# Shaping a nanobody against an SRPBCC family protein

The target, an SRPBCC family protein from Alphaproteobacteria: MAAAAARSTSPFEIRHAVTIAAPPEAVFDYVTNPKSWPEWLPSSHALECDDRPMGFGDTFHEHWSTRSGPVDLDWLVIACDRPLLWIGLTQTSFMGPVVVHYTFEAVDDGTRFTRILRNPARPKPPTAEMIERMSTEAELGLGNIKRIVERR

The starting nanobody, numbered sequentially along its chain: EVQLQASGGGFVQPGGSLRLSCAASGATSSDGRIGWFRQAPGKEREFVSAIPVGDPSKHYYADSVKGRFTISRDNSKNTVYLQMNSLRAEDTATYYCAWIDYLFPYVEYEYWGQGTQVTVSS

Co-folded model of the target and the binder:
């Protein structure tokens, strides 16, 4: 009756936010177009997609160049409520599912953009060093989004 | 604790072949990749090939070795192989086996095995 011993998992989630002096629609359309990702993510990413925001049910391909070799990711948009909400999912064979969850809240100074990253089936927690490096890179990326969108 | 042991290095003439083995012991996660890296004297360690633990049908290679090297994993899930064909002088290096963990968009290595020397010389 024990078809497989349940593996323990340590679901992981982290979030970062930035306020951008631009309407929610402008922020949304920039970050949900995957062609923008190489412009603000510090790692080397190449995207195979149309040059437009991705909507519910859309798929796209990401080529991520890491120090330990290439990673190919197939993304599916599983939620889209422009300009408020966008959720992308990729299934990976080496870190489980990865969820990217964007929210956009209109505020007095523009838009509060929040980026939530989830690994809901991670087998063990990330180390404190991994989390610190991820947060540093995320804050740099959010700063890049702010600078780019605000110049438009 | 994951323990990784690389073996199968040696001396070979250009155009020759070698097969490296990586024996993994301890509780290997069902996530991550087992990979091969190499380091020549005076150079930084570089990626060679990797195979995901959770989907061994996927194989990744550095451009410099595509078509010449083949990574594989036996059914026991304890051993990963690197078949190296058409060897060249520039393939001379110490080859390391590693288990690789990921946190998108960040990569961290969790453990390195001892290296095995590959020398390609006429």
């Amino acid at each position: 009756m024990a078809a497989a011993a349940a593996r323990s998992t340590s679901p992981f989630e982290i979030r970062h936010a930035v306020t951008i002096a631009a309407p929610p629609e402008a922020v949304f359309d920039y970050v949900t177009n995957p062609k923008s990702w190489p412009e603000w993510l510090p790692s080397s990413h190449a995207l195979e997609c149309d040059d437009r925001p991705m909507g519910f049910g859309d798929t796209f391909h990401e080529h991520w160049s890491t120090r330990s070799g290439p990673v190919d990711l197939d993304w599916l948009v599983i939620a889209c409520d422009r300009p408020l909400l966008w959720i992308g999912l990729t299934q990976t064979s080496f870190m489980g599912p990865v969820v990217v969850h964007y929210t956009f809240e209109a505020v007095d100074d523009g838009t509060r953009f929040t980026r939530i990253l989830r690994n809901p089936a991670r087998p063990k927690p990330p180390t404190a060093e991994m989390i610190e490096r991820m947060s540093t890179e995320a804050e740099l990326g959010l700063g890049n989004i702010k600078r780019i969108v605000e110049r438009r | 604790e994951v323990q990784l042991q690389a073996s199968g290095g040696g001396f070979v003439q250009p155009g020759g072949s070698l097969r490296l083995s990586c024996a993994a012991s301890g509780a290997t996660s069902s996530d991550g990749r087992i990979g091969w890296f190499r380091q020549a004297p005076g150079k930084e360690r570089e990626f060679v090939s990797a195979i995901p633990v959770g989907d061994p049908s996927k194989h990744y290679y550095a451009d410099s070795v595509k078509g010449r090297f083949t990574i594989s994993r036996d059914n026991s899930k304890n051993t990963v192989y690197l078949q190296m064909n058409s060897l060249r002088a520039e393939d001379t290096a110490t080859y390391y086996c590693a288990w690789i963990d990921y946190l998108f968009p960040y990569v961290e290595y969790e453990y390195w095995g001892q290296g095995t020397q590959v020398t390609v010389s006429s």

Every structure and change in binding described here was computed, not measured.

## CDR2 and the heart of CDR3

Round one put aspartate in place of the binder's Pro52, a variant predicted to show far weaker binding than the running best, then the starting design. This CDR2 proline had only grazed target Ser93, and the variant could not be placed reliably on the target. So small a contact did not explain the drop.

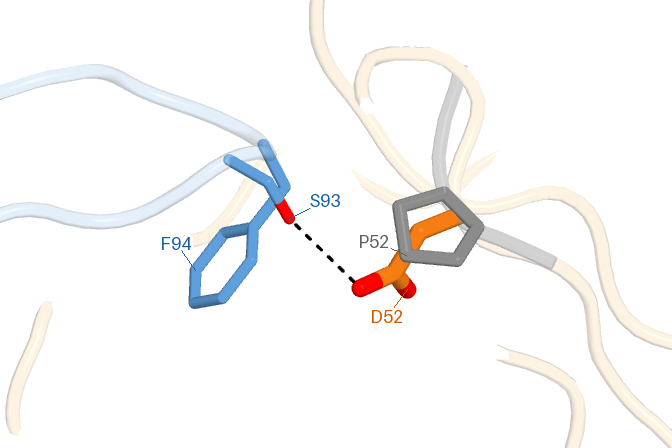
Aspartate in place of Pro52 near target Ser93 and Phe94, with the old side chain gray, the new one orange and target residues blue. Each close-up shows one of several predicted models, with close polar atoms joined by dashes; some don't hold up in repeat predictions, and the text doesn't count them.

Round two made replacements in CDR3: phenylalanine in place of Trp99, lysine in place of Asp101 and isoleucine in place of Phe104. Together they appeared to disfavor predicted binding heavily, leaving no trustworthy complex. Trp99 had lacked a steady partner, but Asp101 had formed a salt bridge with target Arg122, and Phe104 had nestled against target Trp64, Leu73 and Met95. Reversing the charge or losing the ring could each have mattered.

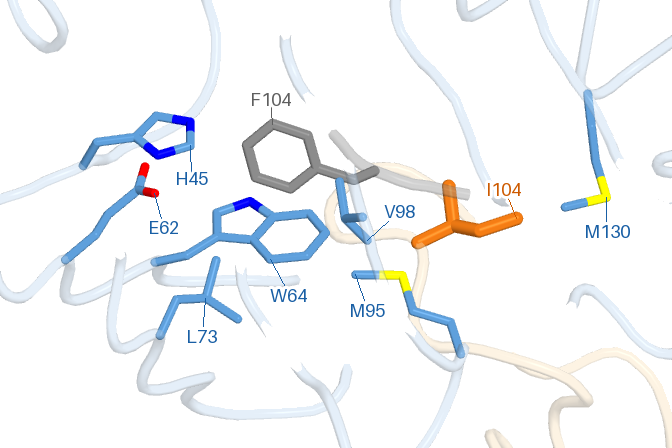
Isoleucine in place of Phe104, laid onto the earlier pose, near target Trp64, Leu73, Met95 and Val98.

Round three tried glutamine in place of Leu103, methionine in place of Glu108 and serine in place of Tyr109. The variant's modelled binding fell far short of the running best, and its position was uncertain. Leu103 had sat among target Phe12, Pro126, Met130 and Met134, greasy surroundings that probably suited a polar amide poorly. The other replacements disturbed contacts with target Met130 and Ser68, so the cause stayed open.

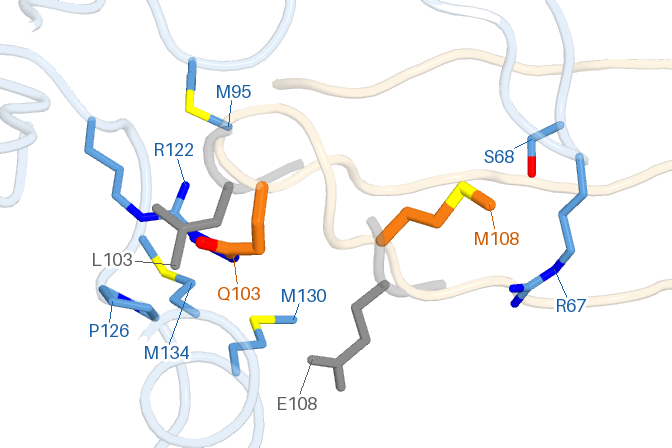
Glutamine in place of Leu103 and methionine in place of Glu108, with target Arg67, Ser68, Pro126, Met130 and Met134.

## CDR1 and the flanks of CDR3

Round four used glycine in place of Asp31, threonine in place of Asp55 and phenylalanine in place of Trp99. In this model, they left the binder worse at binding. In CDR1, Asp31 had leaned on target Met95 and Pro123, whereas glycine merely brushed Phe94 and Pro123. CDR2's Thr55 scarcely reached target Ser93, and position 99 remained unengaged. A new salt bridge from binder Lys58 to target Asp72 apparently could not offset the thinner packing.

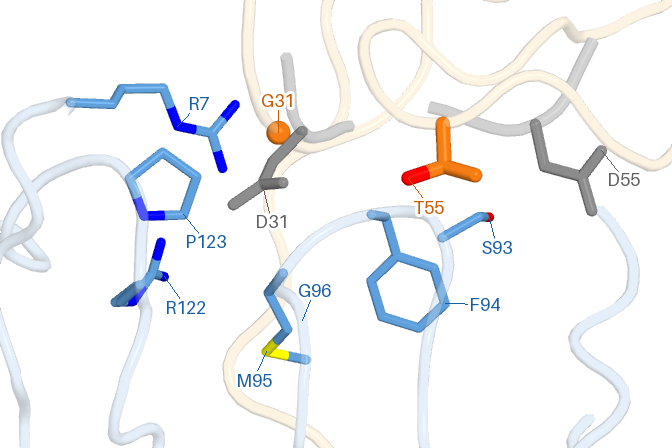
Glycine in place of Asp31 and threonine in place of Asp55, with target Ser93, Phe94, Met95 and Pro123.

Round five brought asparagine in place of Ile100, tyrosine in place of Pro105 and glutamate in place of Tyr109. With these, the binder was expected to bind much worse, and no dependable arrangement emerged. Ile100 and Tyr109 had rested on target Ser68, and Pro105 on target Met134. Proline restricts the backbone, so its removal may have loosened CDR3, though this round could not separate the effects.

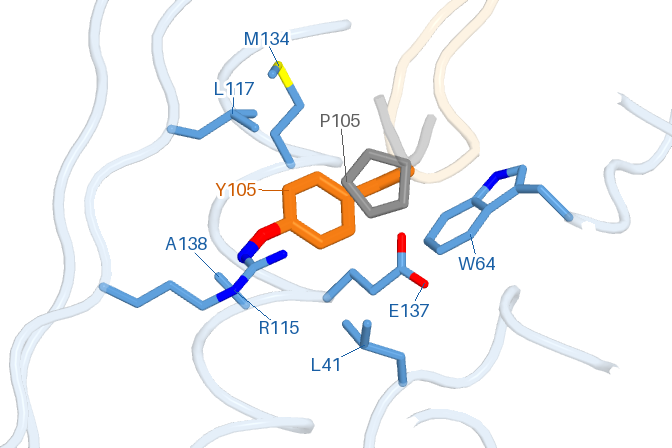
Tyrosine in place of Pro105, with target Trp64, Arg115, Leu117 and Met134.

Round six had lysine in place of Ser30 and tyrosine in place of both Ile100 and Leu103. The computed interaction was greatly weakened, without a credible docked structure. Ser30 had hydrogen-bonded to target Arg7, which a lysine might repel. The tyrosines may also have been too bulky where isoleucine had met target Ser68 and leucine had fitted between target Phe12 and Met130.

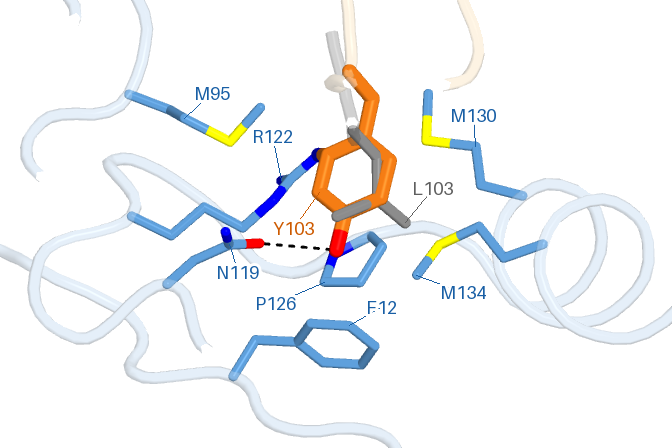
Tyrosine in place of Leu103, with target Phe12, Pro126, Met130 and Met134.

Round seven tested glutamate in place of Tyr109 alone, a variant predicted to bind more strongly than the running best. The tyrosine had lain against target Ser68. Glutamate instead hydrogen-bonded to target Thr127 and packed against Met130, despite the like charge of Glu129 nearby. Binder Ser29 gained hydrogen bonds to target Arg122 and Lys124 while binder Asp101 lost its salt bridge, so the benefit may have come from a wider resettling. The replacement was kept, and it suggested that round five's trouble lay at positions 100 or 105.

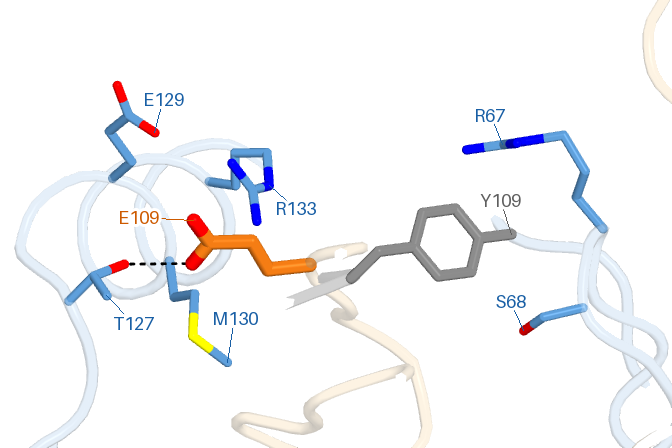
Glutamate in place of Tyr109, with target Ser68, Thr127, Glu129 and Met130.

## Along the CDR3 loop

Round eight introduced leucine in place of Ile100, leucine in place of Pro105 and methionine in place of Tyr106. Taken together, they strongly disfavored predicted binding and left the complex unresolved. Ile100 had still touched target Ser68, while Pro105 had moved against target Leu73, Phe94, Met95 and Val98, and Tyr106 against Trp64. All the newcomers were hydrophobic, hinting that shape or backbone stiffness mattered beyond greasiness.

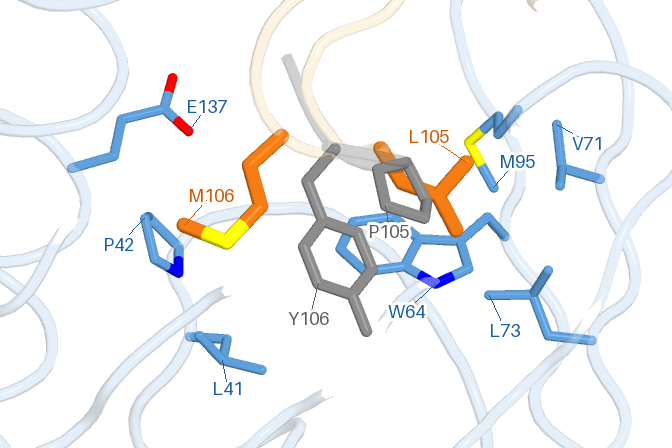
Leucine in place of Pro105 and methionine in place of Tyr106, with target Trp64, Val71, Leu73 and Met95.

Round nine placed aspartate in place of Glu108, and modelled binding badly underperformed the running best. The glutamate had hydrogen-bonded to target Ser68 and made a backbone hydrogen bond with target Arg133. Aspartate kept the charge with a shorter reach, but the variant found no convincing fit, leaving no contacts to explain the loss.

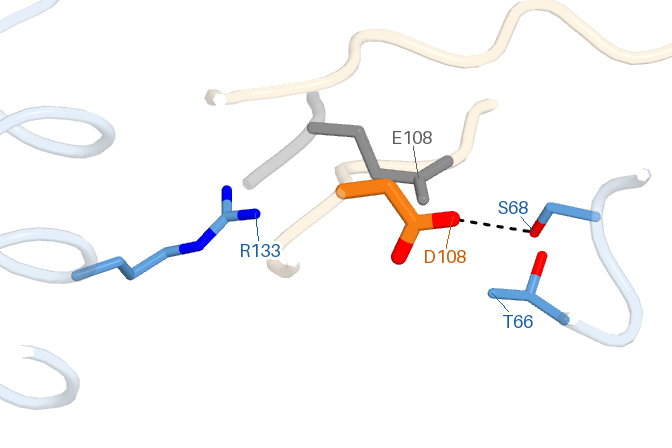
Aspartate in place of Glu108, with target Thr66, Ser68 and Arg133.

Round ten combined serine in place of Asp55 with methionine in place of both Pro105 and Tyr106. In this model, the binder became far worse at binding and had no clear seat on the target. Asp55 had touched target Ser93, and Tyr106 target Trp64. As in rounds five and eight, Pro105 was gone, which raised suspicion about its removal without isolating it.

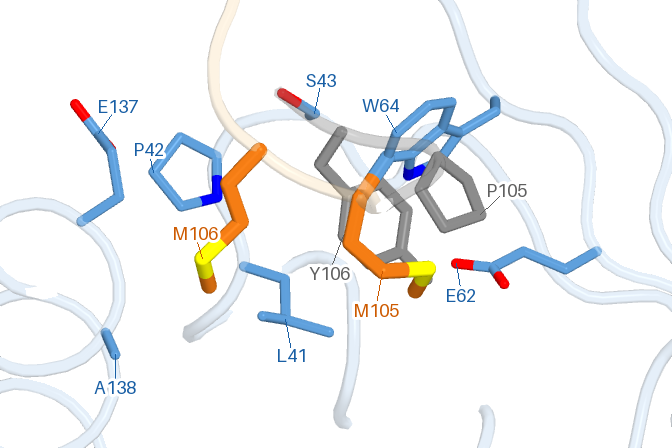
Methionine in place of Pro105 and Tyr106, with target Leu41, Ser43, Trp64 and Glu137.

Round eleven changed one residue, with glycine in place of Asp101. The binder was then expected to bind far worse, and its placement was unreliable. In the running best, Asp101 had packed against target Met130. Glycine removed that side chain and probably made the loop more flexible, either of which could have been costly.

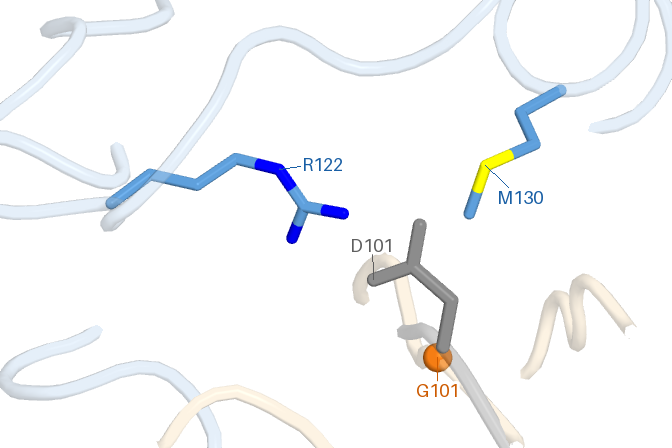
Glycine in place of Asp101, with target Arg122 and Met130.

## Around the target's Trp64 and Phe94

Round twelve brought leucine in place of Asp31, tyrosine in place of Phe104 and glutamate in place of Tyr106. The computed interaction was strengthened, and this became the running best. Leu31 gave up a salt bridge with target Arg7 but spread across target Phe94, Met95, Gly96 and Pro123, a largely nonpolar stretch suited to leucine. Tyr104 retained target Val98, Leu117 and Met134 and added Trp64. Glu106 stayed on target Trp64, reached Thr66 and made a backbone hydrogen bond with Arg133. No single replacement could claim the gain.

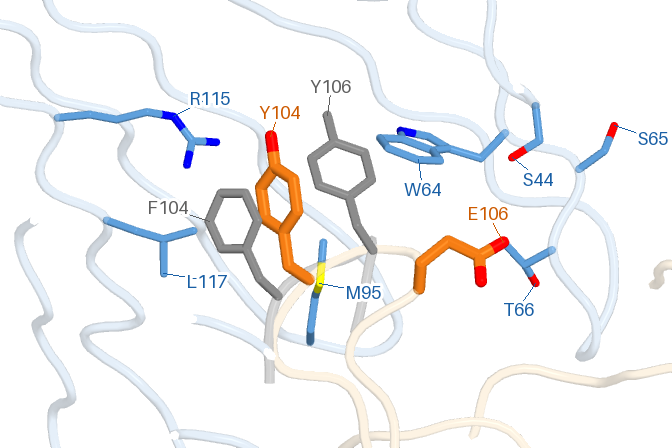
Tyrosine in place of Phe104 and glutamate in place of Tyr106, with target Trp64, Thr66, Arg115 and Leu117.

Round thirteen tried asparagine in place of Tyr102, leucine in place of Tyr104 and isoleucine in place of Val107. The variant was predicted to show weaker binding than the running best. Asn102 lost the tyrosine's hydrogen bond to target Ser68, and Leu104 held only target Met134, letting go of Trp64, Val98 and Leu117. Ile107 kept valine's partners, so the missing aromatic rings seemed the likelier cause.

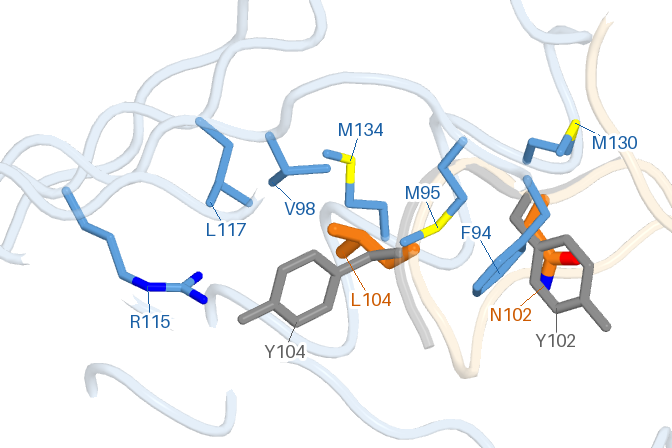
Asparagine in place of Tyr102 and leucine in place of Tyr104, with target Phe94, Met95, Val98, Leu117 and Met134.

Round fourteen used aspartate in place of Pro52, alanine in place of Leu103 and aspartate in place of Glu108. Together they appeared roughly neutral for predicted binding and were not kept. Asp52 hydrogen-bonded to target Ser93 and touched Phe94, while Asp108 held target Ser68 and added a backbone hydrogen bond with Arg133. Ala103 lost most of leucine's packing, so gains and losses may have cancelled. Each aspartate had fared badly alone in earlier designs, suggesting that context mattered.

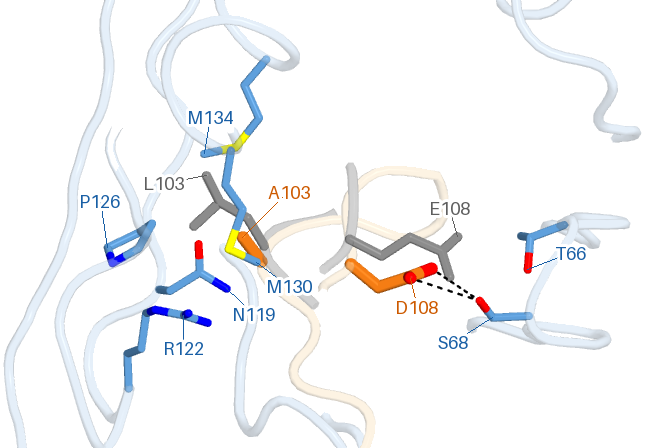
Alanine in place of Leu103 and aspartate in place of Glu108, with target Ser68, Asn119, Pro126, Met130 and Met134.

Round fifteen had asparagine in place of Gly32, valine in place of Ile100 and aspartate in place of Pro105. Modelled binding trailed the running best by a wide margin, with no believable complex. Gly32 had paired backbone to backbone with target Phe94, and Ile100 had touched target Ser68. Pro105 had lain among target Trp64, Leu73 and Met95, probably an unwelcoming place for a charge.

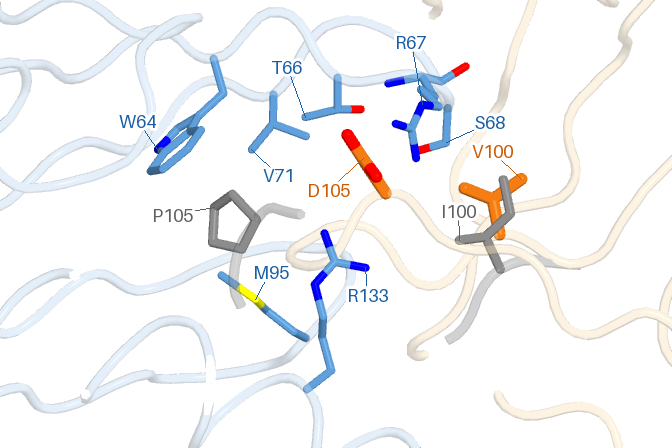
Aspartate in place of Pro105 and valine in place of Ile100, laid onto the earlier pose, with target Trp64, Ser68, Val71 and Met95.

Round sixteen put valine in place of Leu31, methionine in place of Arg33 and isoleucine in place of Leu103. In this model, they left the binder worse at binding. The shorter Val31 no longer reached target Phe94 or Gly96, and Ile103 lost touch with target Arg122. Met33 still met target Phe94 but could not reproduce arginine's hydrogen bonds to the backbone of target Ser68 and Pro70. Any of these losses could have contributed.

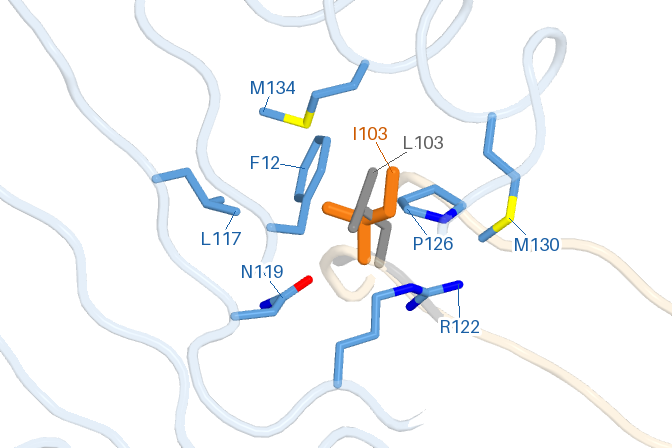
Isoleucine in place of Leu103, with target Phe12, Arg122, Pro126, Met130 and Met134.

## The base of CDR3 and the neighboring loops

Round seventeen combined aspartate in place of Pro52, aspartate in place of Glu108 and leucine in place of Glu110. With these, the binder was expected to bind better, and it became the running best. Asp52 again hydrogen-bonded to target Ser93, and Asp108 now formed salt bridges with target Arg67 and Arg133. Leu110 only skimmed target Arg67 and Ser68, where the glutamate had made no lasting contact. Unlike round fourteen, this variant both kept Leu103 and replaced Glu110, so either could explain the difference.

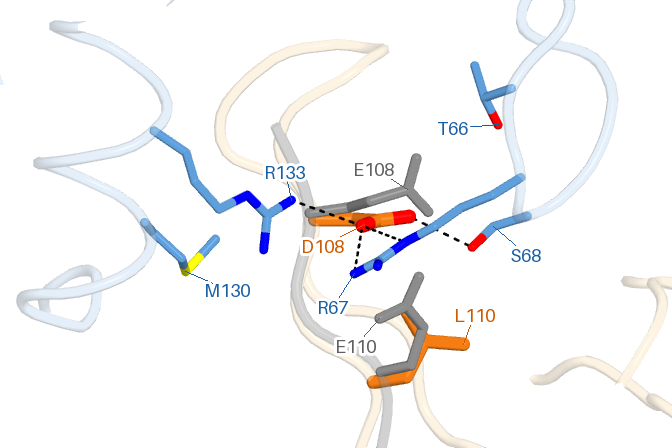
Aspartate in place of Glu108 and leucine in place of Glu110, with target Arg67, Ser68 and Arg133.

Round eighteen tested alanine in place of Gly32. The computed interaction was about the same, and glycine stayed. The backbone hydrogen bond to target Phe94 survived, suggesting room for a methyl group. Elsewhere, binder Leu31 gained contact with target Ala121, while binder Gly54 lost its backbone bond to target Ser93.

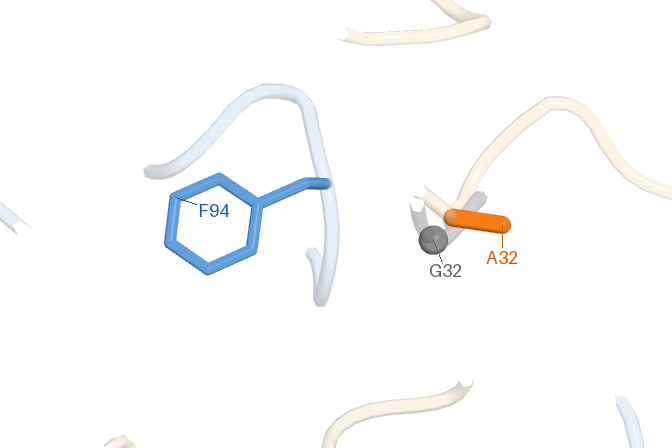
Alanine in place of Gly32, with target Phe94.

## The whole interface

The overall best came from round seventeen and carried the replacements from rounds seven and twelve as well. It was predicted to bind far better than the start, with a confidently modelled interface.

Its sequence: EVQLQASGGGFVQPGGSLRLSCAASGATSSLGRIGWFRQAPGKEREFVSAIDVGDPSKHYYADSVKGRFTISRDNSKNTVYLQMNSLRAEDTATYYCAWIDYLYPEVDELYWGQGTQVTVSS

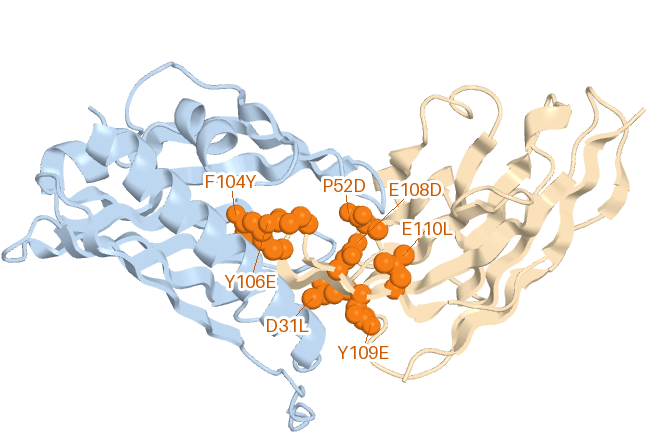
The final complex, with the target pale blue, the binder pale orange and the side chains that differ from the start as orange spheres.

The predictions favored a CDR3 with a largely hydrophobic center: binder Tyr102 against target Phe94 and Met95, Leu103 among target Phe12, Met130 and Met134, and an aromatic residue at 104 against target Trp64 and Leu117, where tyrosine also hydrogen-bonded to Arg115. Acidic residues suited its flanks, with binder Asp101 facing target Arg122, Asp108 bridging target Arg67 and Arg133, and Glu109 beside target Met130.

Outside CDR3, they favored leucine at binder position 31, a small residue at 32 and arginine at 33, all around target Phe94. Binder Asp52 met target Ser93, and framework Phe37, Phe47 and Tyr60 covered the target's Ser68 to Pro70 loop.

The models argued against glycine at binder position 101, polar or bulky residues at 103, losing the ring at 104, and disturbing Ile100 or Pro105, although only the first was tested alone. The aspartates at 52 and 108 were favored only in combination with other changes, and are best judged in the design that will carry them.